# Substitutions in a minibinder against a bacterial PIN domain nuclease

The target is a bacterial PIN domain nuclease, from a family of metal-dependent enzymes that typically cut RNA. Its binding site is mostly helical, with adjoining loops, and mixes hydrophobic and charged side chains.

Target sequence: MPYLFDTDTYIFLSAGNKSIKQKIDEVGDSQISLSSITVAELYFGIFQSKKVQENLKAIQKNIEKLEIFNFNKHTAKIFGRLKAHLKQKGAPIADMDLAIAAIAIHHDCILITHNTKHFEAIPELLVEDWYR

Starting minibinder, 83 residues: MSDLFEPSSSMADLFLVHYFNRLLEEAVETGDYGKYSAEDLYDKVWEVVEEYGMDEFKDKELVAEYIEDFLEELEEKKEEAEQ

This is the structural model for those sequences.
Amino acid sequence: MPYLFDTDTYIFLSAGNKSIKQKIDEVGDSQISLSSITVAELYFGIFQSKKVQENLKAIQKNIEKLEIFNFNKHTAKIFGRLKAHLKQKGAPIADMDLAIAAIAIHHDCILITHNTKHFEAIPELLVEDWYR
Amino acid sequence: MSDLFEPSSSMADLFLVHYFNRLLEEAVETGDYGKYSAEDLYDKVWEVVEEYGMDEFKDKELVAEYIEDFLEELEEKKEEAEQ
């Protein structure tokens, strides 16, 4: 079953988190994917950083080798359903996080996140925390 | 294993950008602009670095620069909200 990293998980890995790296070594790096939403968030952060050219080189090298799952008409339908459900339950989450969850559901990925409680109200989403 | 997931000190400042963007969003959402001091933020960053095992992140001057930029941006957002 493939794994989808949320944005924070990728950033923690990039900054040297050893627990996430160890889990990648266990499951195989071919099992790791990012969403186009996370890629957009990473580029936003890079263009705000003090080391733009260095960070661009690093991210572009990495994303050329990763499976990238796009937000599309299929994930948009899942996104809309989830957002309506969460609004009714009074448990909204940020749109970018919800879009990542919709992509994970569409591709049958386990979402890797440190914020597992953030996603508890989404019943069909499988989540794991690789921080520890 | 490829070097695809090798940690990089050049990517460590991306963590700082992400961290302070979230603090700024929280301040705007809550309207609480006054709970941030440079000393507290500096200490908090190193607590997070240690907690998340980011052994290669050691650039104290970079952290100070991001804190200064954050506090300036926070004041700008406070002024916008008061208009």
């Amino acid at each position: 079953m493939p794994y989808l990293f949320d944005t924070d998980t990728y950033i923690f890995l990039s900054a040297g988190n050893k627990s996430i790296k160890q889990k990648i070594d266990e499951v195989g790096d071919s099992q790791i994917s990012l969403s186009s939403i996370t890629v957009a968030e990473l580029y936003f952060g890079i263009f705000q950083s003090k080391k733009v050219q260095e960070n661009l080189k690093a991210i572009q090298k990495n994303i050329e080798k990763l499976e990238i799952f796009n937000f599309n008409k299929h994930t948009a339908k899942i996104f809309g359903r989830l957002k309506a459900h969460l609004k009714q339950k009074g448990a909204p989450i940020a749109d970018m996080d919800l879009a990542i969850a919709a992509i994970a559901i569409h591709h049958d990925c386990i979402l890797i996140t440190h914020n597992t409680k953030h996603f508890e109200a989404i019943p069909e989403l499988l989540v794991e925390d690789w921080y520890r | 294993m490829s070097d695809l997931f090798e940690p990089s000190s050049s990517m460590a400042d991306l963590f700082l950008v992400h961290y302070f963007n979230r603090l700024l969003e929280e301040a705007v959402e809550t309207g609480d602009y006054g709970k941030y001091s440079a000393e507290d933020l500096y200490d908090k960053v190193w607590e997070v670095v240690e907690e998340y095992g980011m052994d290669e992140f050691k650039d104290k001057e970079l952290v100070a620069e991001y804190i200064e930029d954050f506090l300036e941006e926070l004041e700008e957002k406070k002024e916008e909200a008061e208009q």

All structures and binding outcomes here were computed, not measured. Each design was built on and compared with the best one so far, called the reference. Substitutions are always in the binder.

## 1. Ser9Asp + Asn21Asp

In the binder's first helix, Ser9 grazed target Lys51 and Asn21 hydrogen-bonded to target Gln48. Grafting both substitutions onto the starting design left its predicted grip about the same, so neither was kept. The aspartates made the same contacts as their predecessors, apparently gaining little from their charge.

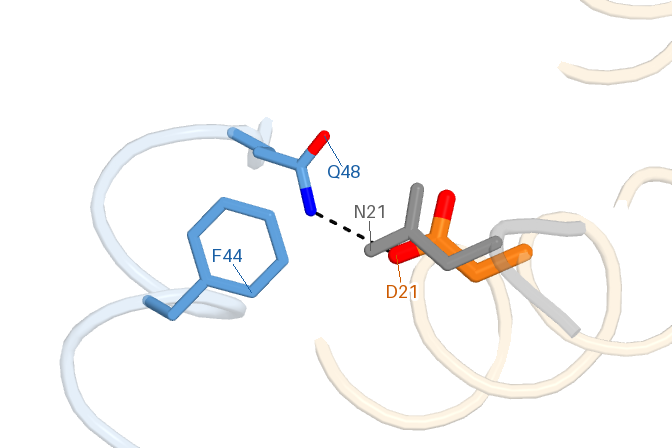
Asn21Asp near target Phe44 and Gln48, with the old side chain gray, the new one orange and target residues blue. Here and below, any dashes link polar atoms that lie close in one sampled model; only those that persist from model to model count as bonds in the text.

## 2. Met11Gly

Met11, in the first helix, packed against target Ser14 and Ala58. This variant was a stronger predicted binder and became the reference. Gly11 only brushed target Ser14, Ala15 and Asn55, while contacts shifted around binder Leu4 and Phe5. Removing the bulky side chain may have let the neighboring loop settle better.

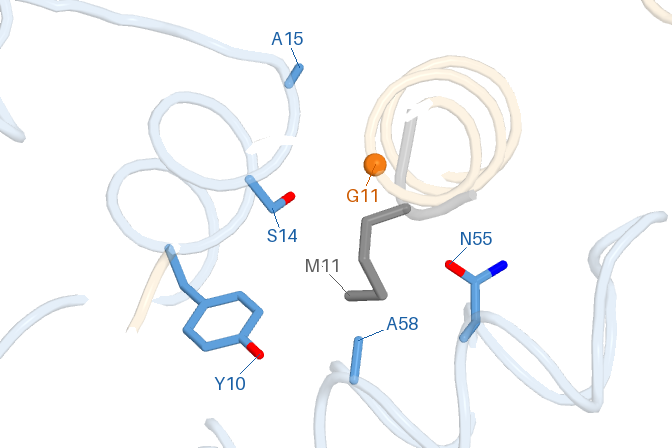
Met11Gly with target Tyr10, Ser14, Ala15, Asn55 and Ala58.

## 3. Leu14Arg + Leu62Asp

Leu14, in the first helix, lay against target Ile11, Gly45 and Ile46, while Leu62, in the third, hardly reached target Lys50. Predicted binding deteriorated sharply, and the pair was discarded. The complex could not be modelled reliably. Forcing arginine into a hydrophobic patch was a plausible cause, but Asp62 could also have destabilized the binder.

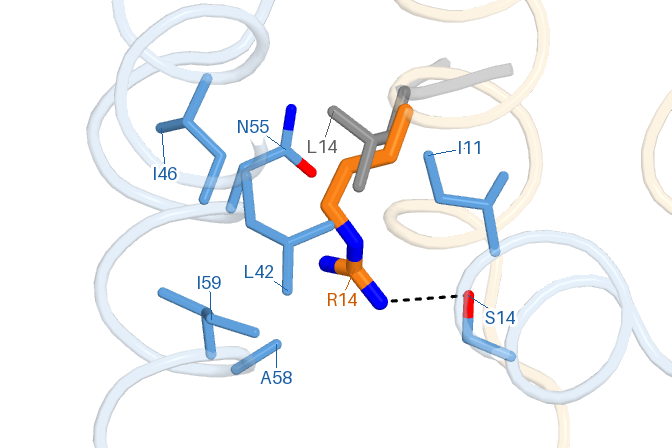
Leu14Arg with surrounding target residues, including Ile11, Leu42 and Ile46.

## 4. His18Arg + Tyr52Phe

His18, in the first helix, touched target Ile11. Tyr52, in the second, packed against target Phe12 and Tyr131 and made a backbone hydrogen bond with target Asn17. Together the substitutions improved the modelled grip, and both entered the reference.

Arg18 packed against target Thr7 and Ile11 and formed salt bridges with target Asp8 and Glu41. Phe52 kept the tyrosine's contacts and also touched target His114. A long cation suits acidic partners and phenylalanine suits aromatic ones, so this design alone could not assign the credit.

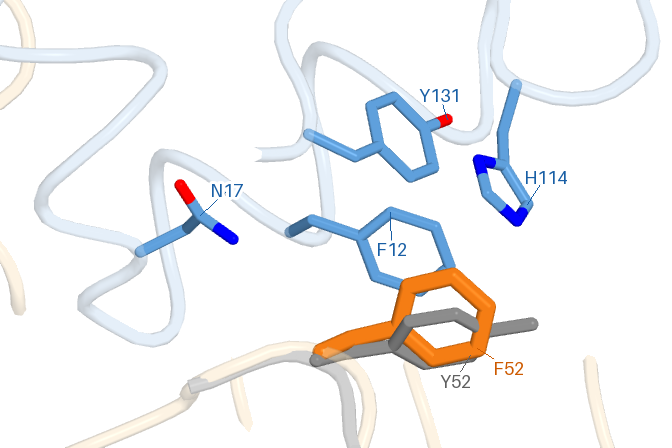
Tyr52Phe with target Phe12, Asn17, His114 and Tyr131.

## 5. Asp55Glu

Asp55, in the loop after the second helix, formed a salt bridge with target Lys18. The variant was predicted to bind about equally well and was not adopted. Glu55 kept the bridge, suggesting that the flexible lysine accommodated either length.

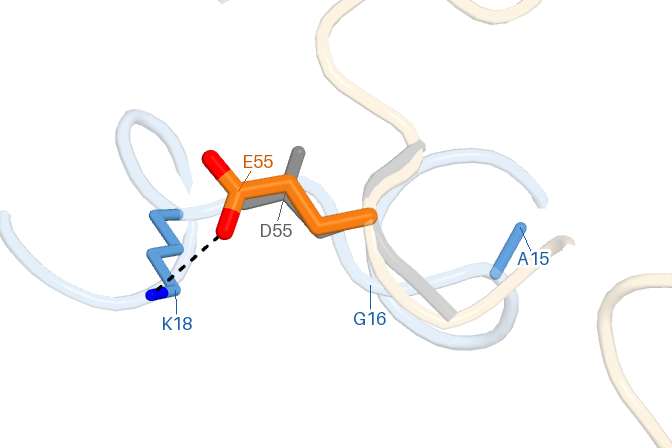
Asp55Glu with target Ala15, Gly16 and Lys18.

## 6. Phe15Ile + Asp69Gln

Phe15, in the first helix, rested against target Phe12, and Asp69, in the third, formed a salt bridge with target Lys50. Computed binding fell steeply, so the reference stayed.

Ile15 touched target Ile11, Phe12 and Ala15, while Gln69 made a neutral hydrogen bond to Lys50. Binder Phe52 also lost its contacts with target Asn17 and His114. Losing the aromatic ring, the charge pair or both could have been responsible.

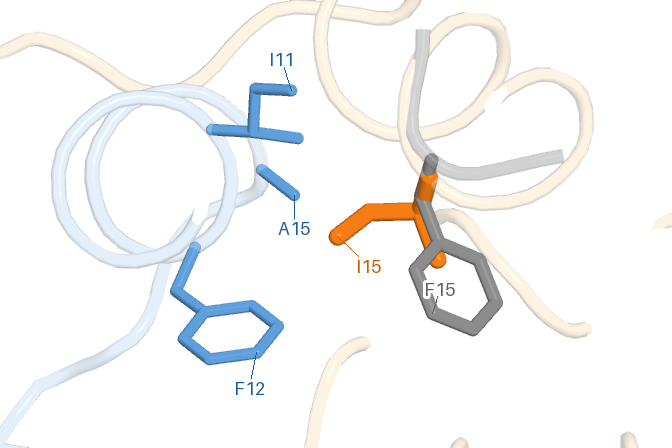
Phe15Ile with target Ile11, Phe12 and Ala15.

## 7. Met54Lys

The loop residue Met54 packed against target Phe12 and Ala15. Swapping in lysine barely moved the predicted grip, and the substitution was dropped. Lys54 had no lasting target contact, but binder Phe52 picked up packing against target Ala15, Gly16 and Asn17, which may have compensated.

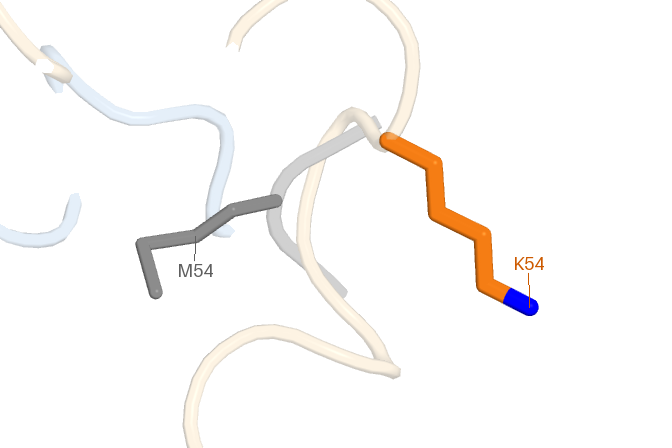
Met54Lys, with the old binder laid onto the new pose and no target residue close enough to draw.

## 8. Asp69Glu

Asp69 paired with target Lys50 in the reference. The glutamate variant was an equally effective binder in the model and was not kept. The salt bridge survived, so either acid seemed able to reach the lysine.

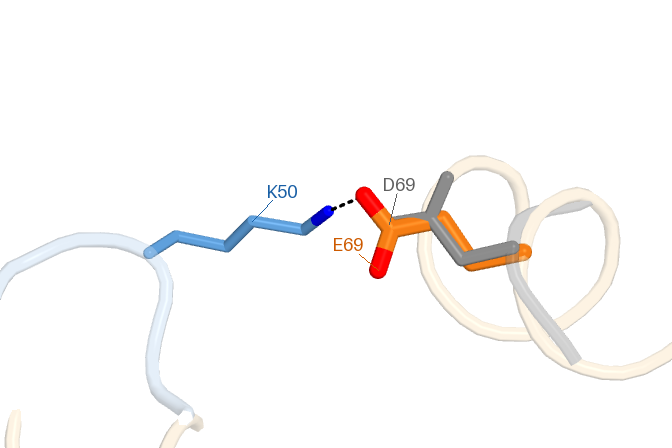
Asp69Glu with target Lys50.

## 9. Asp13His

Asp13, in the first helix, touched target Ser49 and hydrogen-bonded to target Asn55 and the backbone of target Lys50 and Lys51. Predicted binding improved, making this the new reference. His13 gave up those hydrogen bonds and packed against Ser49, Lys51 and Asn55, while binder Leu14 reached target Leu42. The ring may have allowed a snugger local fit.

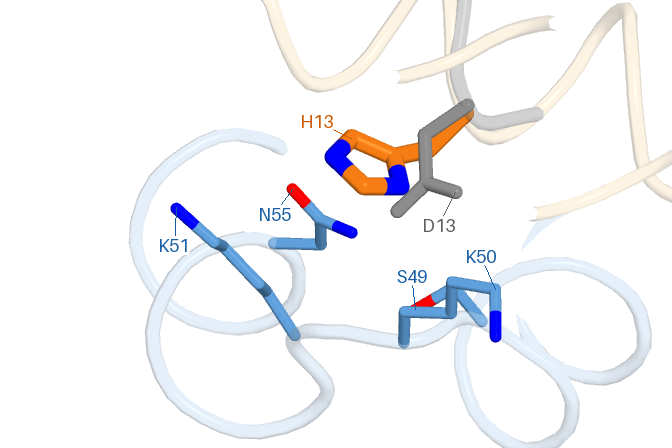
Asp13His with target Ser49, Lys50, Lys51 and Asn55.

## 10. Glu56Leu

The loop residue Glu56 touched target Ala15 and shared a backbone-to-backbone hydrogen bond with it. Introducing leucine left the expected grip essentially unchanged, and the reference stood. Leu56 kept both interactions, consistent with a contact that depended little on the side chain.

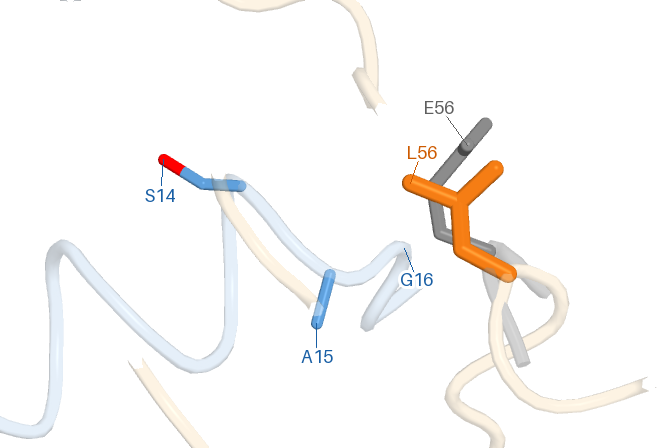
Glu56Leu with target Ser14, Ala15 and Gly16.

## 11. Lys58Phe

Lys58, in the same loop, had no persistent contact with the target. The variant was a stronger predicted binder and took over as the reference. Phe58 packed against target Ala15, and binder Met54 gained contact with target Asn17. Covering the small nonpolar alanine probably helped, even though binder Asp55 lost its bonds to target Ala15 and Lys18.

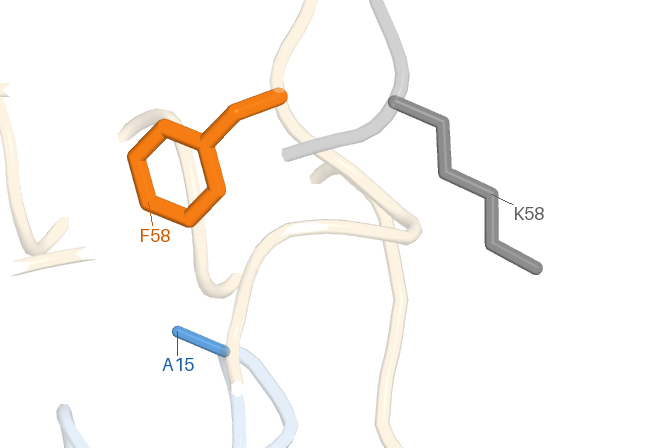
Lys58Phe with target Ala15.

## 12. His13Asp

His13 now packed against target Lys51 and Asn55. Modelled binding held steady with this reversal, so histidine stayed. Asp13 hydrogen-bonded to target Ser49, Asn55 and the backbone of Lys50 and Lys51, while binder Leu14 lost touch with target Leu42.

Histidine's advantage in design 9 therefore did not reappear with Phe58 present. Packing and hydrogen bonding may have been closely balanced, though the contacts did not explain the difference.

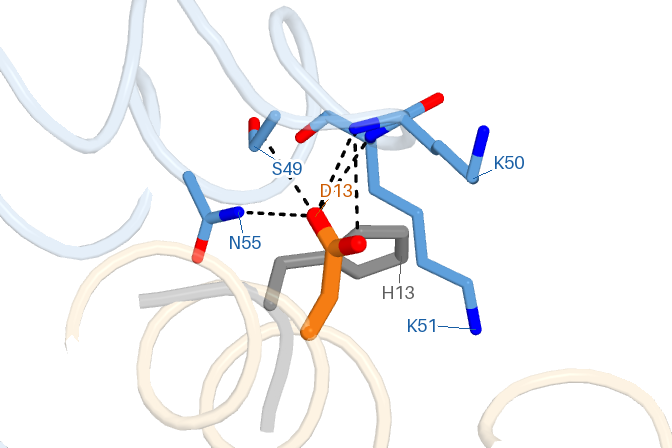
His13Asp with target Ser49, Lys50, Lys51 and Asn55.

## 13. Arg18His

Arg18 formed salt bridges with target Asp8 and Glu41 and lay against target Thr7 and Ile11. Putting histidine back loosened the predicted grip, so arginine was retained. His18 touched Ile11 and hydrogen-bonded to Asp8 but made neither salt bridge.

This isolated one substitution from design 4 and suggested that arginine's reach and charge mattered. The separate effect of Phe52 remained unknown.

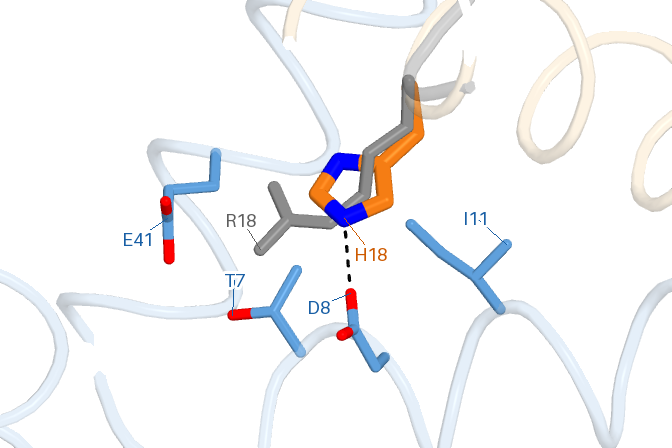
Arg18His with target Thr7, Asp8, Ile11 and Glu41.

## 14. Gly53Asp

Gly53, just past the second helix, skimmed target Gly16, Asn17 and Lys18. The variant was expected to bind about as well as the reference and was not adopted. Asp53 did form a salt bridge with Lys18, but such a pair may gain little over interacting with water.

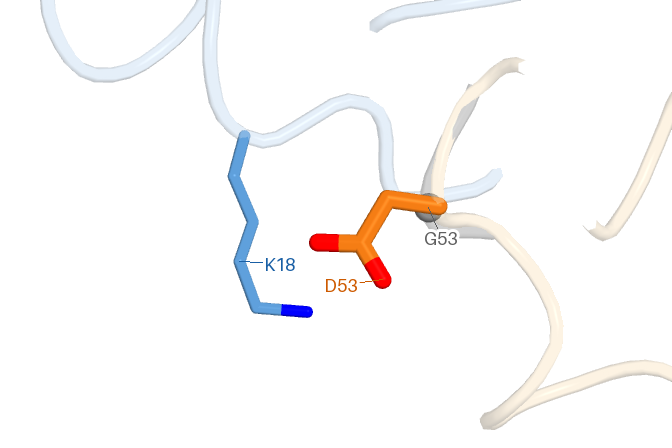
Gly53Asp with target Lys18.

## 15. Asn21Gly

Asn21 still hydrogen-bonded to target Gln48. Computed binding stayed level without this side chain, and the reference was unchanged. Gly21 made no consistent target contact, which suggested that the hydrogen bond was dispensable.

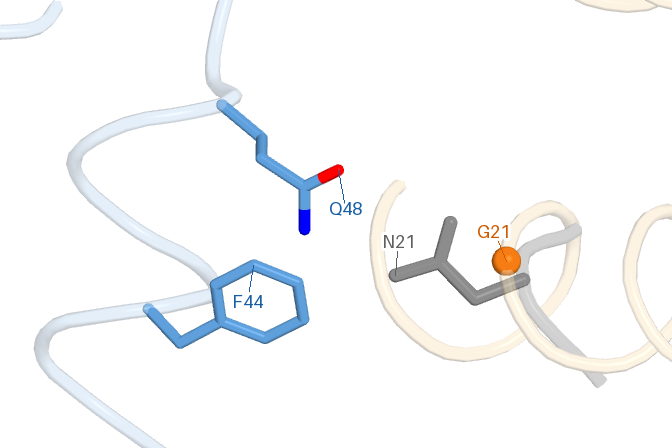
Asn21Gly with target Phe44 and Gln48.

## 16. Leu4Tyr

Leu4, in the N-terminal loop, packed against target Asp29, Lys65 and Leu66. Grafting in tyrosine left the predicted grip much as it was, so leucine stayed. Tyr4 kept Lys65 and Leu66 but lost Asp29, and the larger ring apparently offered no better fit.

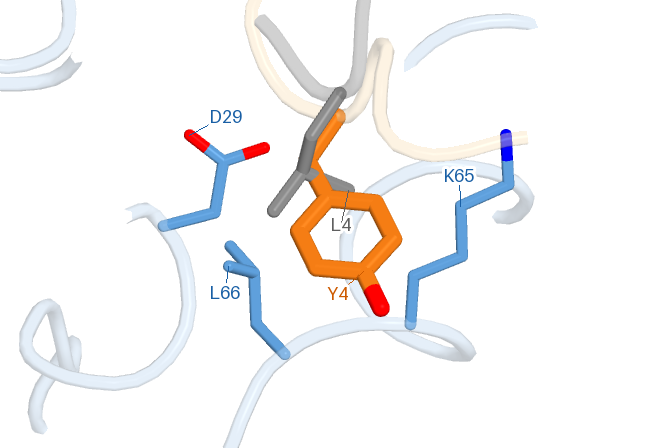
Leu4Tyr with target Asp29, Lys65 and Leu66.

## The resulting binder

The best overall was design 11, carrying Met11Gly + Asp13His + His18Arg + Tyr52Phe + Lys58Phe. It was predicted to bind far better than the starting design, with a confidently modelled interface.

Final sequence: MSDLFEPSSSGAHLFLVRYFNRLLEEAVETGDYGKYSAEDLYDKVWEVVEEFGMDEFFDKELVAEYIEDFLEELEEKKEEAEQ

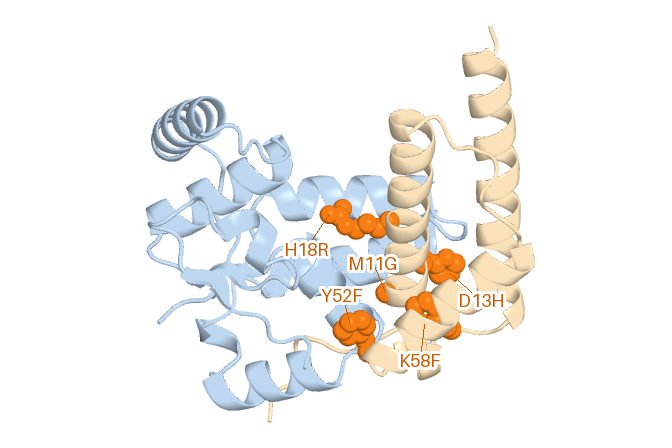
The final complex, with the target pale blue, the binder pale orange and side chains that differ from the start as orange spheres.

## What this target wants from a binder

The predictions favored a first helix combining hydrophobic packing with a well-placed positive charge. Binder Leu14 lay against target Ile11, Leu42, Gly45 and Ile46, Phe15 against target Ile11 and Phe12, and Arg18 reached target Asp8 and Glu41. Glycine was preferred to methionine at binder position 11, while histidine's edge over aspartate at 13 depended on context.

Beyond that helix, the models favored Phe58 over target Ala15 and retained an aromatic at 52 beside target Phe12, His114 and Tyr131. Either acid at binder position 69 paired with target Lys50. Binder Phe5 and Arg22 also contacted the target but were never varied. Positions 4, 21 and 53 through 56 tolerated the substitutions tried without predicted gain.

The predictions argued against histidine at binder position 18 and, more strongly, against Leu14Arg + Leu62Asp and Phe15Ile + Asp69Gln. Since neither pair was separated, the cautious choice is to keep both leucines, the ring at 15 and the negative charge at 69.